A minibinder against a DUF3304 domain-containing protein

The target is a DUF3304 domain-containing protein from bacteria of the Telluria group, and the sequence used may be just one domain of it. The site is made mostly of loops, which present aromatic rings, prolines and leucines alongside several charged side chains.

Target sequence: MIDRELTNCRRRLLLMVSMLPILSSCEGAAMTVTLDVVFFNYLDRFIYDAYIDGKAGAVSAPYRKTGGASFSGVRLKLGPKTVTWRLDGPEGMPRNGEKVVAKNWLALADLAPDAEFLGVHIYPDETVELIPSRHYPVETEKGKAMAAGSLLGQLPTDLPG

Starting minibinder, 91 residues: MNLDRVIRTDERVITLHPDGDGDDPDYQPFTAVVRPADADEDEDARRVPIVAFRVGDRVLLWAARPGRTKEAVVPADDEDAFVAAVAEVTR

Predicted complex (target, then binder):
């Protein structure tokens, strides 16, 4: 009897608390930050329509050394993030136009108070790393190593004359 | 590769802008800014990201076009071929 009444009070109290500021445990879903987003593409092909939570729409060169992957003032909610992109490539390359969804779980949760940028690092294994920073994002050491090995091994050795 | 130039065809004016820090002689990303020859300044400009890869005595150009990267191969020291290839892959 007492346990059932406590359980019912918890349910109604939880509903009321979810309408009140004490349910600030949902703050992550309500909190929004504004960051300058930079995409890094460590694949051996162009990507396009690169999004974080459906925002940005980047085009990025293989091995992320070109412009057009940077977006100012992107509003992002804290909490889980979805990163997607589309594969580009020369005529006949497998998977051209395919939408890829990052395989790993992603979240924005532990931002330093002075973070101004978000690096979105896209790896050949279809995983993503989100790196907030105060200063303009740089390539990761993982990304540099993966890009260097991938490019040199995949270019043809006998280009047509 | 000489990126300090303006490429003019009958139909287009193309300006090239190096990207990145230029520390790899075999890998040069750049952006082609393409506008119609008869258009007002930048109102009709489009940006085409391009990467040049040096492979031996050839250069492979890849240009981003949604759904299909366009490519061309030119001799590494042939500036006229390079100009023609950039104009073609940005068409």
């Amino acid at each position: 009897m007492i346990d059932r009444e406590l359980t019912n009070c918890r349910r109604r109290l939880l509903l009321m608390v979810s309408m009140l500021p004490i349910l600030s445990s949902c703050e992550g879903a309500a909190m929004t930050v504004t960051l300058d987003v930079v995409f890094f593409n460590y694949l051996d092909r162009f990507i396009y329509d690169a999004y974080i939570d459906g925002k940005a729409g980047a085009v990025s060169a293989p091995y992320r050394k070109t412009g057009g992957a940077s977006f100012s003032g992107v509003r992002l909610k804290l909490g889980p993030k979805t990163v997607t992109w589309r594969l580009d490539g020369p005529e006949g390359m497998p998977r051209n136009g395919e939408k890829v969804v990052a395989k790993n779980w992603l979240a924005l949760a532990d931002l330093a108070p002075d973070a101004e940028f978000l690096g979105v690092h896209i790896y050949p294994d279809e995983t993503v790393e989100l790196i907030p920073s105060r200063h303009y994002p740089v390539e990761t050491e993982k990304g540099k190593a993966m890009a260097a090995g991938s490019l040199l091994g995949q270019l043809p050795t006998d280009l047509p004359g | 590769m000489n990126l300090d130039r303006v490429i003019r065809t009958d139909e287009r004016v193309i300006t090239l802008h190096p990207d990145g820090d230029g520390d790899d002689p075999d890998y040069q990303p750049f952006t082609a800014v393409v506008r119609p020859a008869d258009a007002d300044e930048d109102e009709d400009a489009r940006r085409v990201p391009i990467v040049a890869f040096r492979v031996g005595d050839r250069v492979l150009l890849w240009a981003a076009r949604p759904g299909r990267t366009k490519e061309a191969v030119v001799p590494a020291d042939d500036e006229d071929a390079f100009v023609a290839a950039v104009a073609e892959v940005t068409r």

All structures and binding outcomes described here are computed predictions rather than measurements. Residues belong to the binder unless assigned to the target. Each mutant is made from, and compared with, the reference, meaning the best design so far.

The starting binder meets the site with its beta strands and nearby loops. Phe53 rests against target Tyr63, Leu151 and Leu155, while Val55, Arg58, Leu60 and Val73 gather around target Leu159. Ala64 touches target Phe46, and Gly67 to Thr69 make polar contacts with the target loop from Asp88 to Glu91.

The first mutant changes valine 55 to leucine and arginine 65 to histidine. The predicted effect is positive, and it becomes the reference. Leu55 contacts target Leu155 where valine touched Leu159, while His65, like the arginine, only grazes target Asp88. The longer hydrophobic side chain may fit this leucine patch better, although neither mutation is tested alone. Elsewhere, Trp62 gains contact with target Arg45, and Thr69 trades hydrogen bonding to target Asp88 for packing.

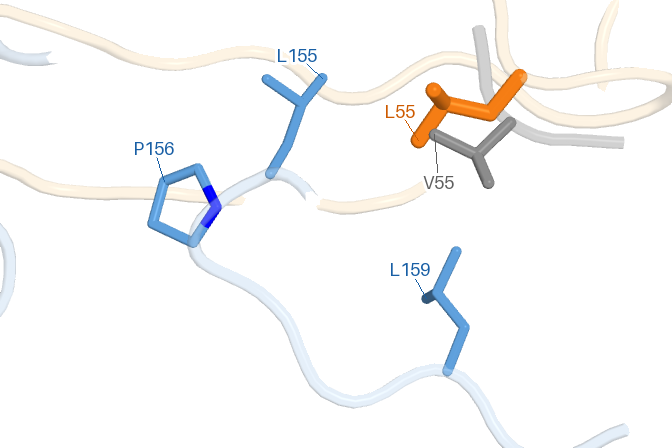
Valine 55 to leucine near target Leu155, Pro156 and Leu159, with the old side chain gray, the new one orange and target residues blue. Here and below, any dashes link polar atoms that lie close in one sampled model; a bond that most other predictions lack is treated as absent in the text.

Tyrosine 27 to glutamate, proline 66 to methionine and threonine 69 to arginine together have a strongly negative predicted effect. No reliable binding arrangement emerges. In the reference, Tyr27 hydrogen bonds to the backbone of target Pro62, Pro66 lies against target Tyr48, and Thr69 hydrogen bonds to target Gly89. Disturbing any of these could be responsible.

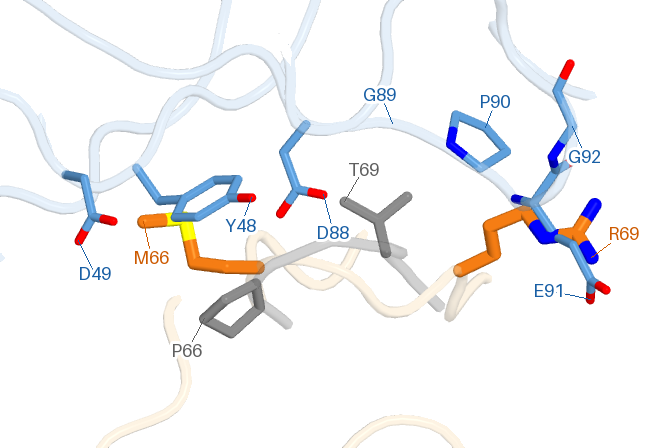
Threonine 69 to arginine and proline 66 to methionine, overlaid on the reference pose near target Tyr48, Asp88 and Gly89.

With phenylalanine 53 to leucine, alanine 64 to serine and proline 66 to arginine, the predicted effect is strongly negative. The binder cannot be placed with confidence. Leucine may cover target Tyr63, Leu151 and Leu155 less fully than the ring did, while the other mutations bring polarity to contacts with target Phe46 and Tyr48.

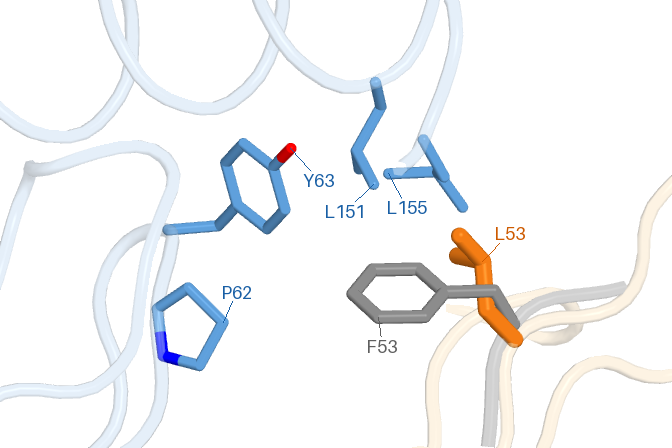
Phenylalanine 53 to leucine, overlaid on the reference pose near target Tyr63, Leu151 and Leu155.

Changing threonine 15 to histidine and isoleucine 50 to serine has an essentially neutral predicted effect, so the reference stays. Neither original residue contacts the target steadily. His15 does not either, and Ser50 merely brushes target Phe46, which may explain the tolerance.

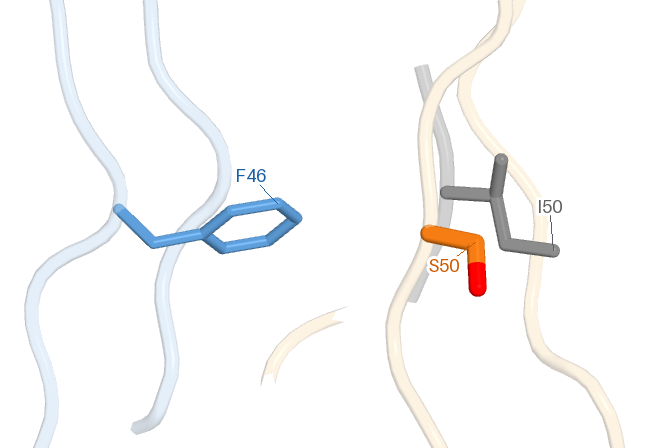
Isoleucine 50 to serine beside target Phe46.

For phenylalanine 53 to tyrosine with glutamate 71 to asparagine, the prediction is strongly negative. The complex becomes uncertain. Tyrosine adds a hydroxyl to a largely nonpolar contact, where burial could be costly, and the shorter asparagine may not reach target Pro90 as Glu71 did.

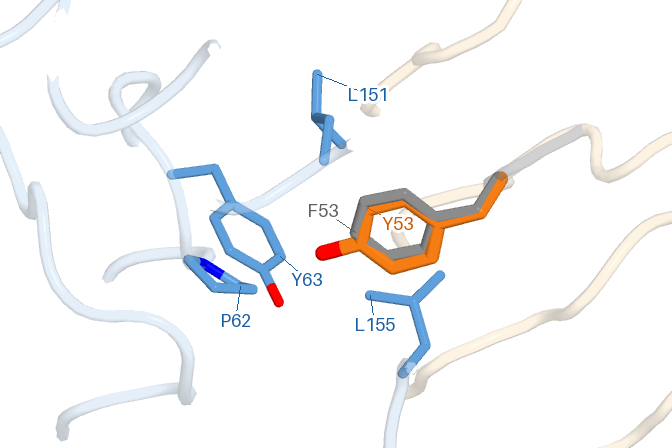
Phenylalanine 53 to tyrosine, overlaid on the reference pose near target Tyr63, Leu151 and Leu155.

The next mutant combines alanine 64 to serine, histidine 65 to arginine and aspartate 80 to alanine. Its predicted effect is strongly negative, with no dependable pose. A hydroxyl may suit target Phe46 less well than alanine's methyl group. However, Arg65 was present at the start and Asp80 has no steady target contact, so the contacts do not explain a loss this large.

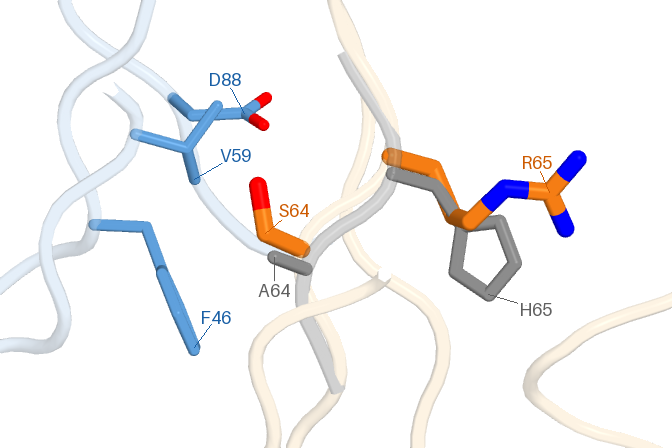
Alanine 64 to serine and histidine 65 to arginine, with target Phe46, Val59 and Asp88.

Proline 29 to alanine, glutamate 41 to proline and isoleucine 50 to serine have a positive predicted effect, and all three are carried forward. Ala29 contacts target Lys65, which Pro29 no longer touched steadily. Pro41 has no steady contact, and Ser50 grazes target Phe46. Elsewhere, Leu55 adds target Leu159 and Thr69 recovers a hydrogen bond to target Asp88. Proline generally suits loops better than strands, so the binder's sheet may sit better, but the credit cannot be divided.

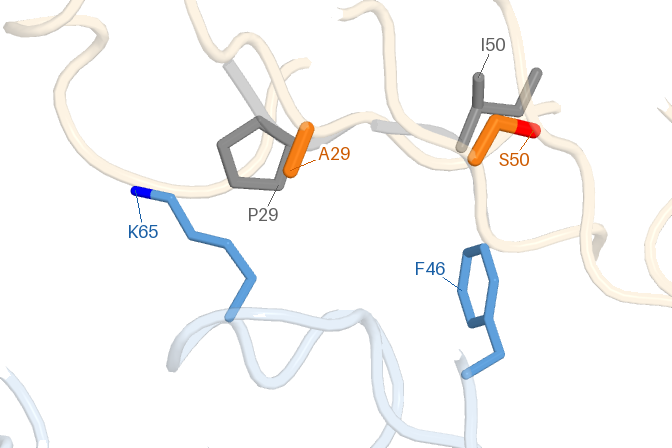
Proline 29 to alanine and isoleucine 50 to serine, with target Phe46 and Lys65.

The predicted effect of arginine 58 to glutamine, glutamate 71 to valine and valine 73 to isoleucine is strongly negative. No convincing complex results. The original residues cover target Pro90, Leu159 and Pro160. Long charged side chains can pack through their methylene groups, and the shorter replacements at 58 and 71 may lack that reach.

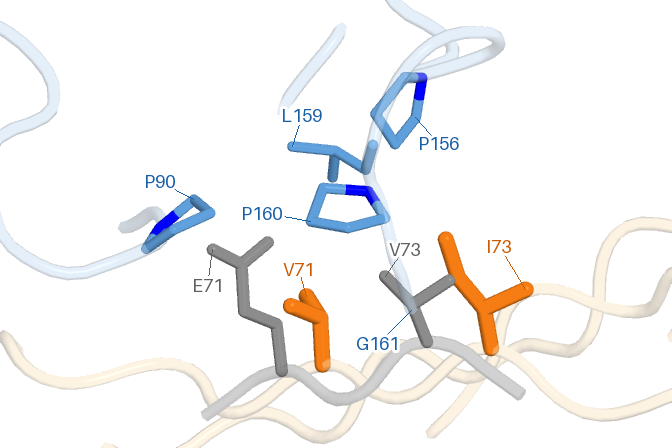
Glutamate 71 to valine and valine 73 to isoleucine, with target Pro90, Leu159 and Pro160.

Pairing aspartate 19 to alanine with histidine 65 to threonine gives a strongly negative prediction, leaving the binder's placement unresolved. Asp19 only skims target Lys65 and Gly67, as His65 does target Asp88. Such light contacts do not account for the result.

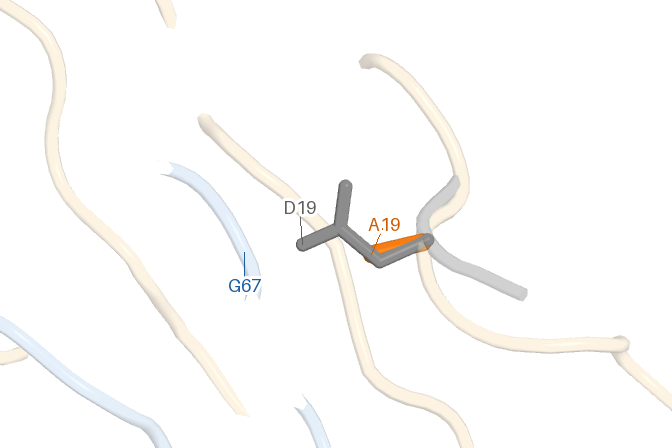
Aspartate 19 to alanine, overlaid on the reference pose near target Gly67.

Serine 50 to threonine, arginine 58 to proline and valine 73 to proline produce a strongly negative predicted effect. There is no reliable pose to inspect. Ser50 hardly touches the target, but Arg58 and Val73 are strand residues contacting target Leu159. Proline lacks a backbone amide hydrogen and could distort both strands.

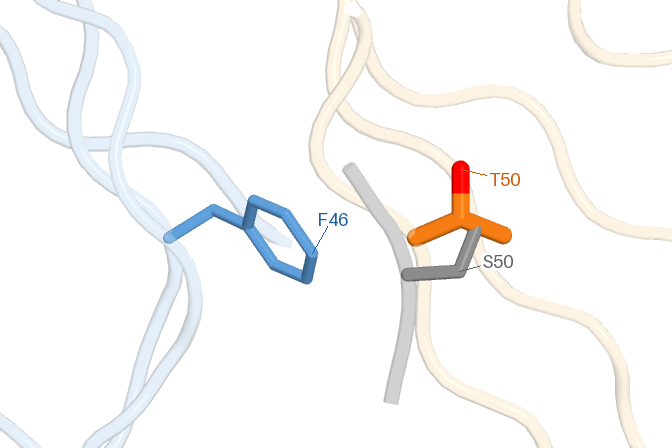
Serine 50 to threonine beside target Phe46.

For valine 51 to glutamate, alanine 64 to methionine and threonine 69 to tyrosine, the predicted effect is strongly negative. The binding arrangement is left undefined. All three original side chains lie against target Phe46, so added charge and bulk probably disrupt a close fit around its ring.

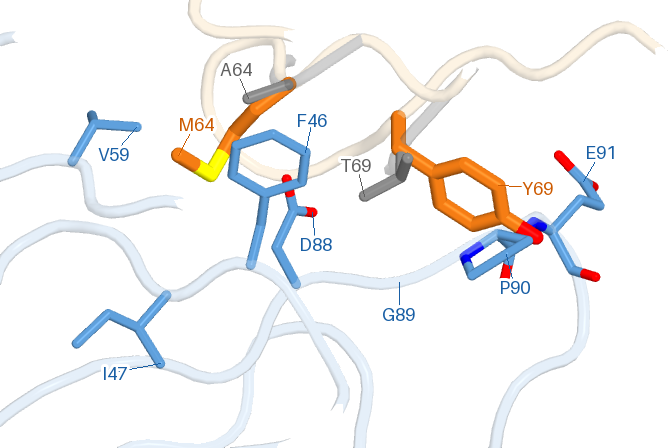
Threonine 69 to tyrosine and alanine 64 to methionine, overlaid on the reference pose near target Phe46, Asp88 and Pro90.

A mutant carrying tyrosine 27 to histidine, arginine 58 to tryptophan and glutamate 71 to arginine has a strongly negative predicted effect and cannot be positioned reliably. Histidine may not reproduce tyrosine's hydrogen bond to target Pro62 or its packing against target Tyr63. The other mutations add bulk near target Leu159 and reverse a charge near target Pro90.

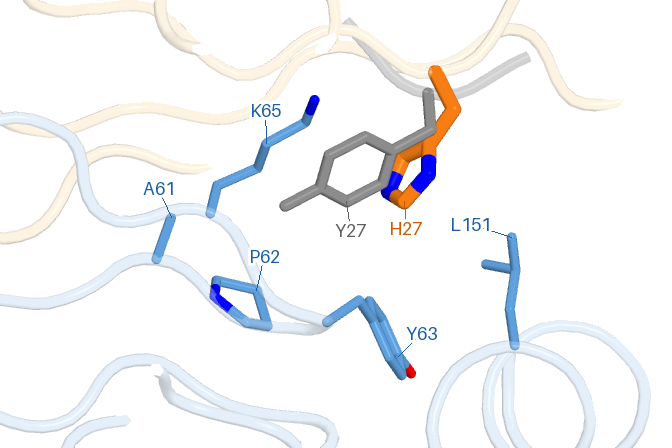
Tyrosine 27 to histidine, overlaid on the reference pose near target Pro62, Tyr63 and Lys65.

With alanine 63 to glycine, alanine 64 to serine and threonine 69 to methionine, the predicted effect is negative. Position 63 has no steady contact before or after. Ser64 still touches target Phe46, so serine here does not always prevent a modelled complex. Met69 keeps threonine's packing but loses its hydrogen bonds to target Asp88 and Gly89, and Arg68 loses its backbone bond to target Asp88. This suggests that packing alone does not satisfy that target loop.

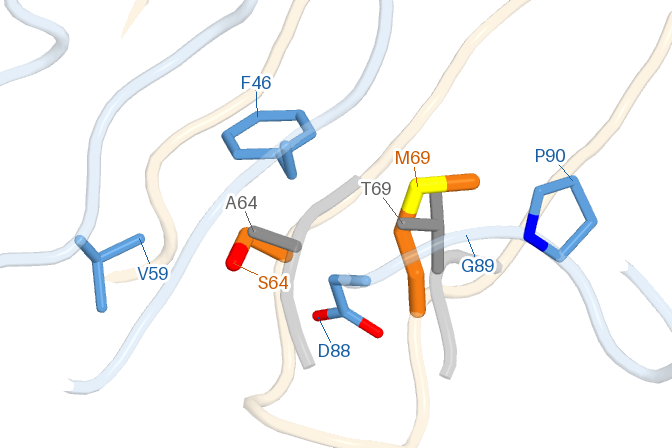
Threonine 69 to methionine and alanine 64 to serine, with target Phe46, Asp88, Gly89 and Pro90.

Leucine 60 to histidine and glutamate 71 to glutamine have a strongly negative predicted effect. Their respective contacts with target Leu159 and Pro90 disappear, the binder shifts, and Tyr27 and Phe53 both leave target Tyr63. A polar ring may be a poor partner for target Leu159, although the change at 71 could matter as much.

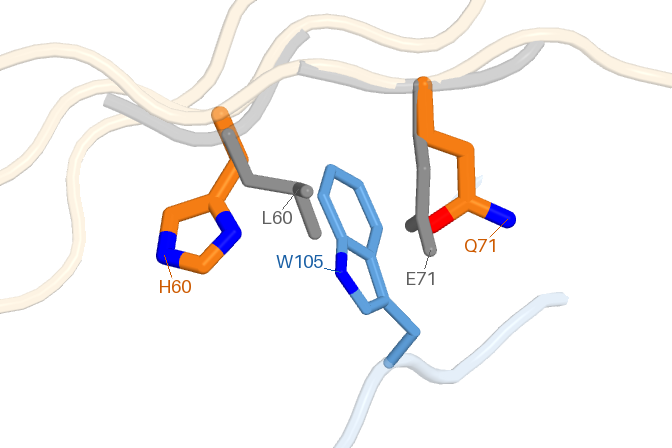
Glutamate 71 to glutamine and leucine 60 to histidine, with target Trp105 and the reference overlaid on the mutant's pose.

The prediction for alanine 29 to glycine with alanine 64 to glutamate is strongly negative. No trustworthy pose is found. Glycine removes the methyl group near target Lys65 and may loosen the strand, while glutamate probably brings too much size and charge against target Phe46.

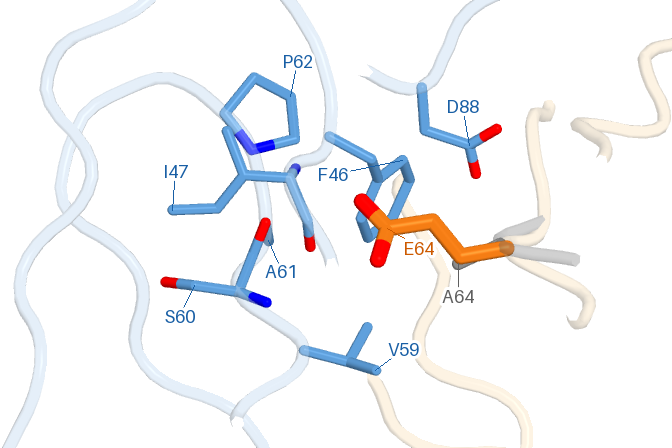
Alanine 64 to glutamate, overlaid on the reference pose near target Phe46, Val59 and Asp88.

Alanine 29 to aspartate, leucine 60 to tryptophan and arginine 68 to histidine give a strongly negative predicted effect, and the binder's position is uncertain. Histidine is unlikely to preserve arginine's salt bridge to target Glu91, and tryptophan may crowd target Leu159. Aspartate could attract target Lys65, but it is generally a poor strand former.

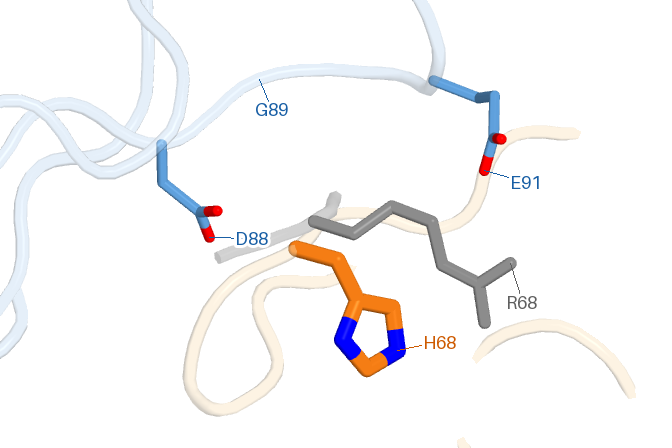
Arginine 68 to histidine, overlaid on the reference pose near target Asp88, Gly89 and Glu91.

For threonine 15 to histidine, valine 74 to phenylalanine and valine 83 to alanine, the predicted effect is positive, and the mutant becomes the reference. None of these positions contacts the target steadily before or after, so direct contacts do not explain the gain. An adjustment within the binder's own fold is possible.

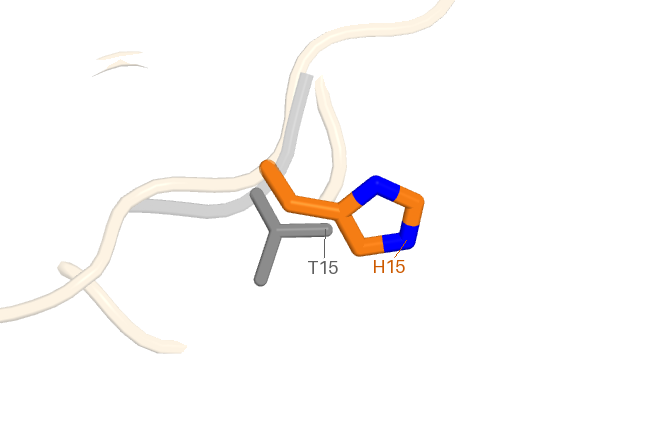
Threonine 15 to histidine, with no target residue close enough to be drawn.

This mutant is the best design overall, predicted to be far better than the start and to form a well-defined interface. It carries His15, Ala29, Pro41, Ser50, Leu55, His65, Phe74 and Ala83.

Final sequence: MNLDRVIRTDERVIHLHPDGDGDDPDYQAFTAVVRPADADPDEDARRVPSVAFRLGDRVLLWAAHPGRTKEAVFPADDEDAFAAAVAEVTR

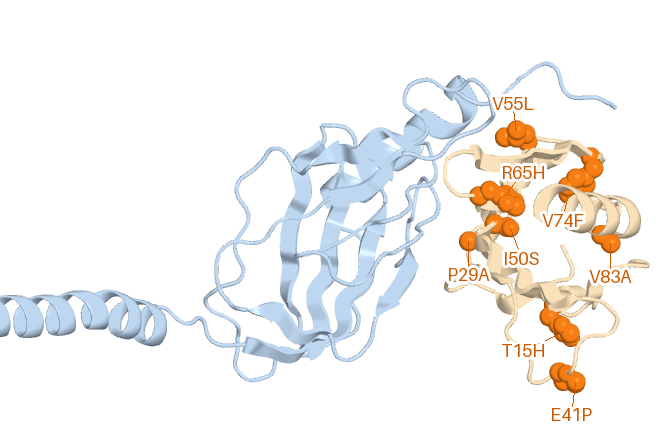
The final complex, with the target pale blue, the binder pale orange and side chains that differ from the start as orange spheres.

The predictions favor a binder that combines fitted hydrophobic contacts with hydrogen bonds to the target's loops. Aromatic residues carry one part of the interface: Tyr27 bonds to the backbone of target Pro62, Phe53 covers target Tyr63, Leu151 and Leu155, and Trp62, never mutated, spans target Phe46, Pro62, Pro90 and Leu155. Small nonpolar side chains at 51 and 64 suit target Phe46, and Pro66 meets target Tyr48. Aliphatic residues at 55 and 73, with the long chain of Arg58, cover the patch around target Leu155 and Leu159, while Glu71 lies against target Pro90. The polar part relies on the backbone from Gly67 to Thr69, a small hydroxyl side chain at 69 for target Asp88 and Gly89, and a positive charge at 68 for target Glu91. Asp24 adds a salt bridge to target Lys65.

The predictions disfavor mutants that put bulk or charge around target Phe46, place proline in contacting strands, or replace Tyr27, Phe53, Arg58, Leu60, Thr69 or Glu71. Because the mutations always come in groups, these individual preferences remain inferences. The favored designs keep the central contacts and vary residues at the edge of the interface or beyond it.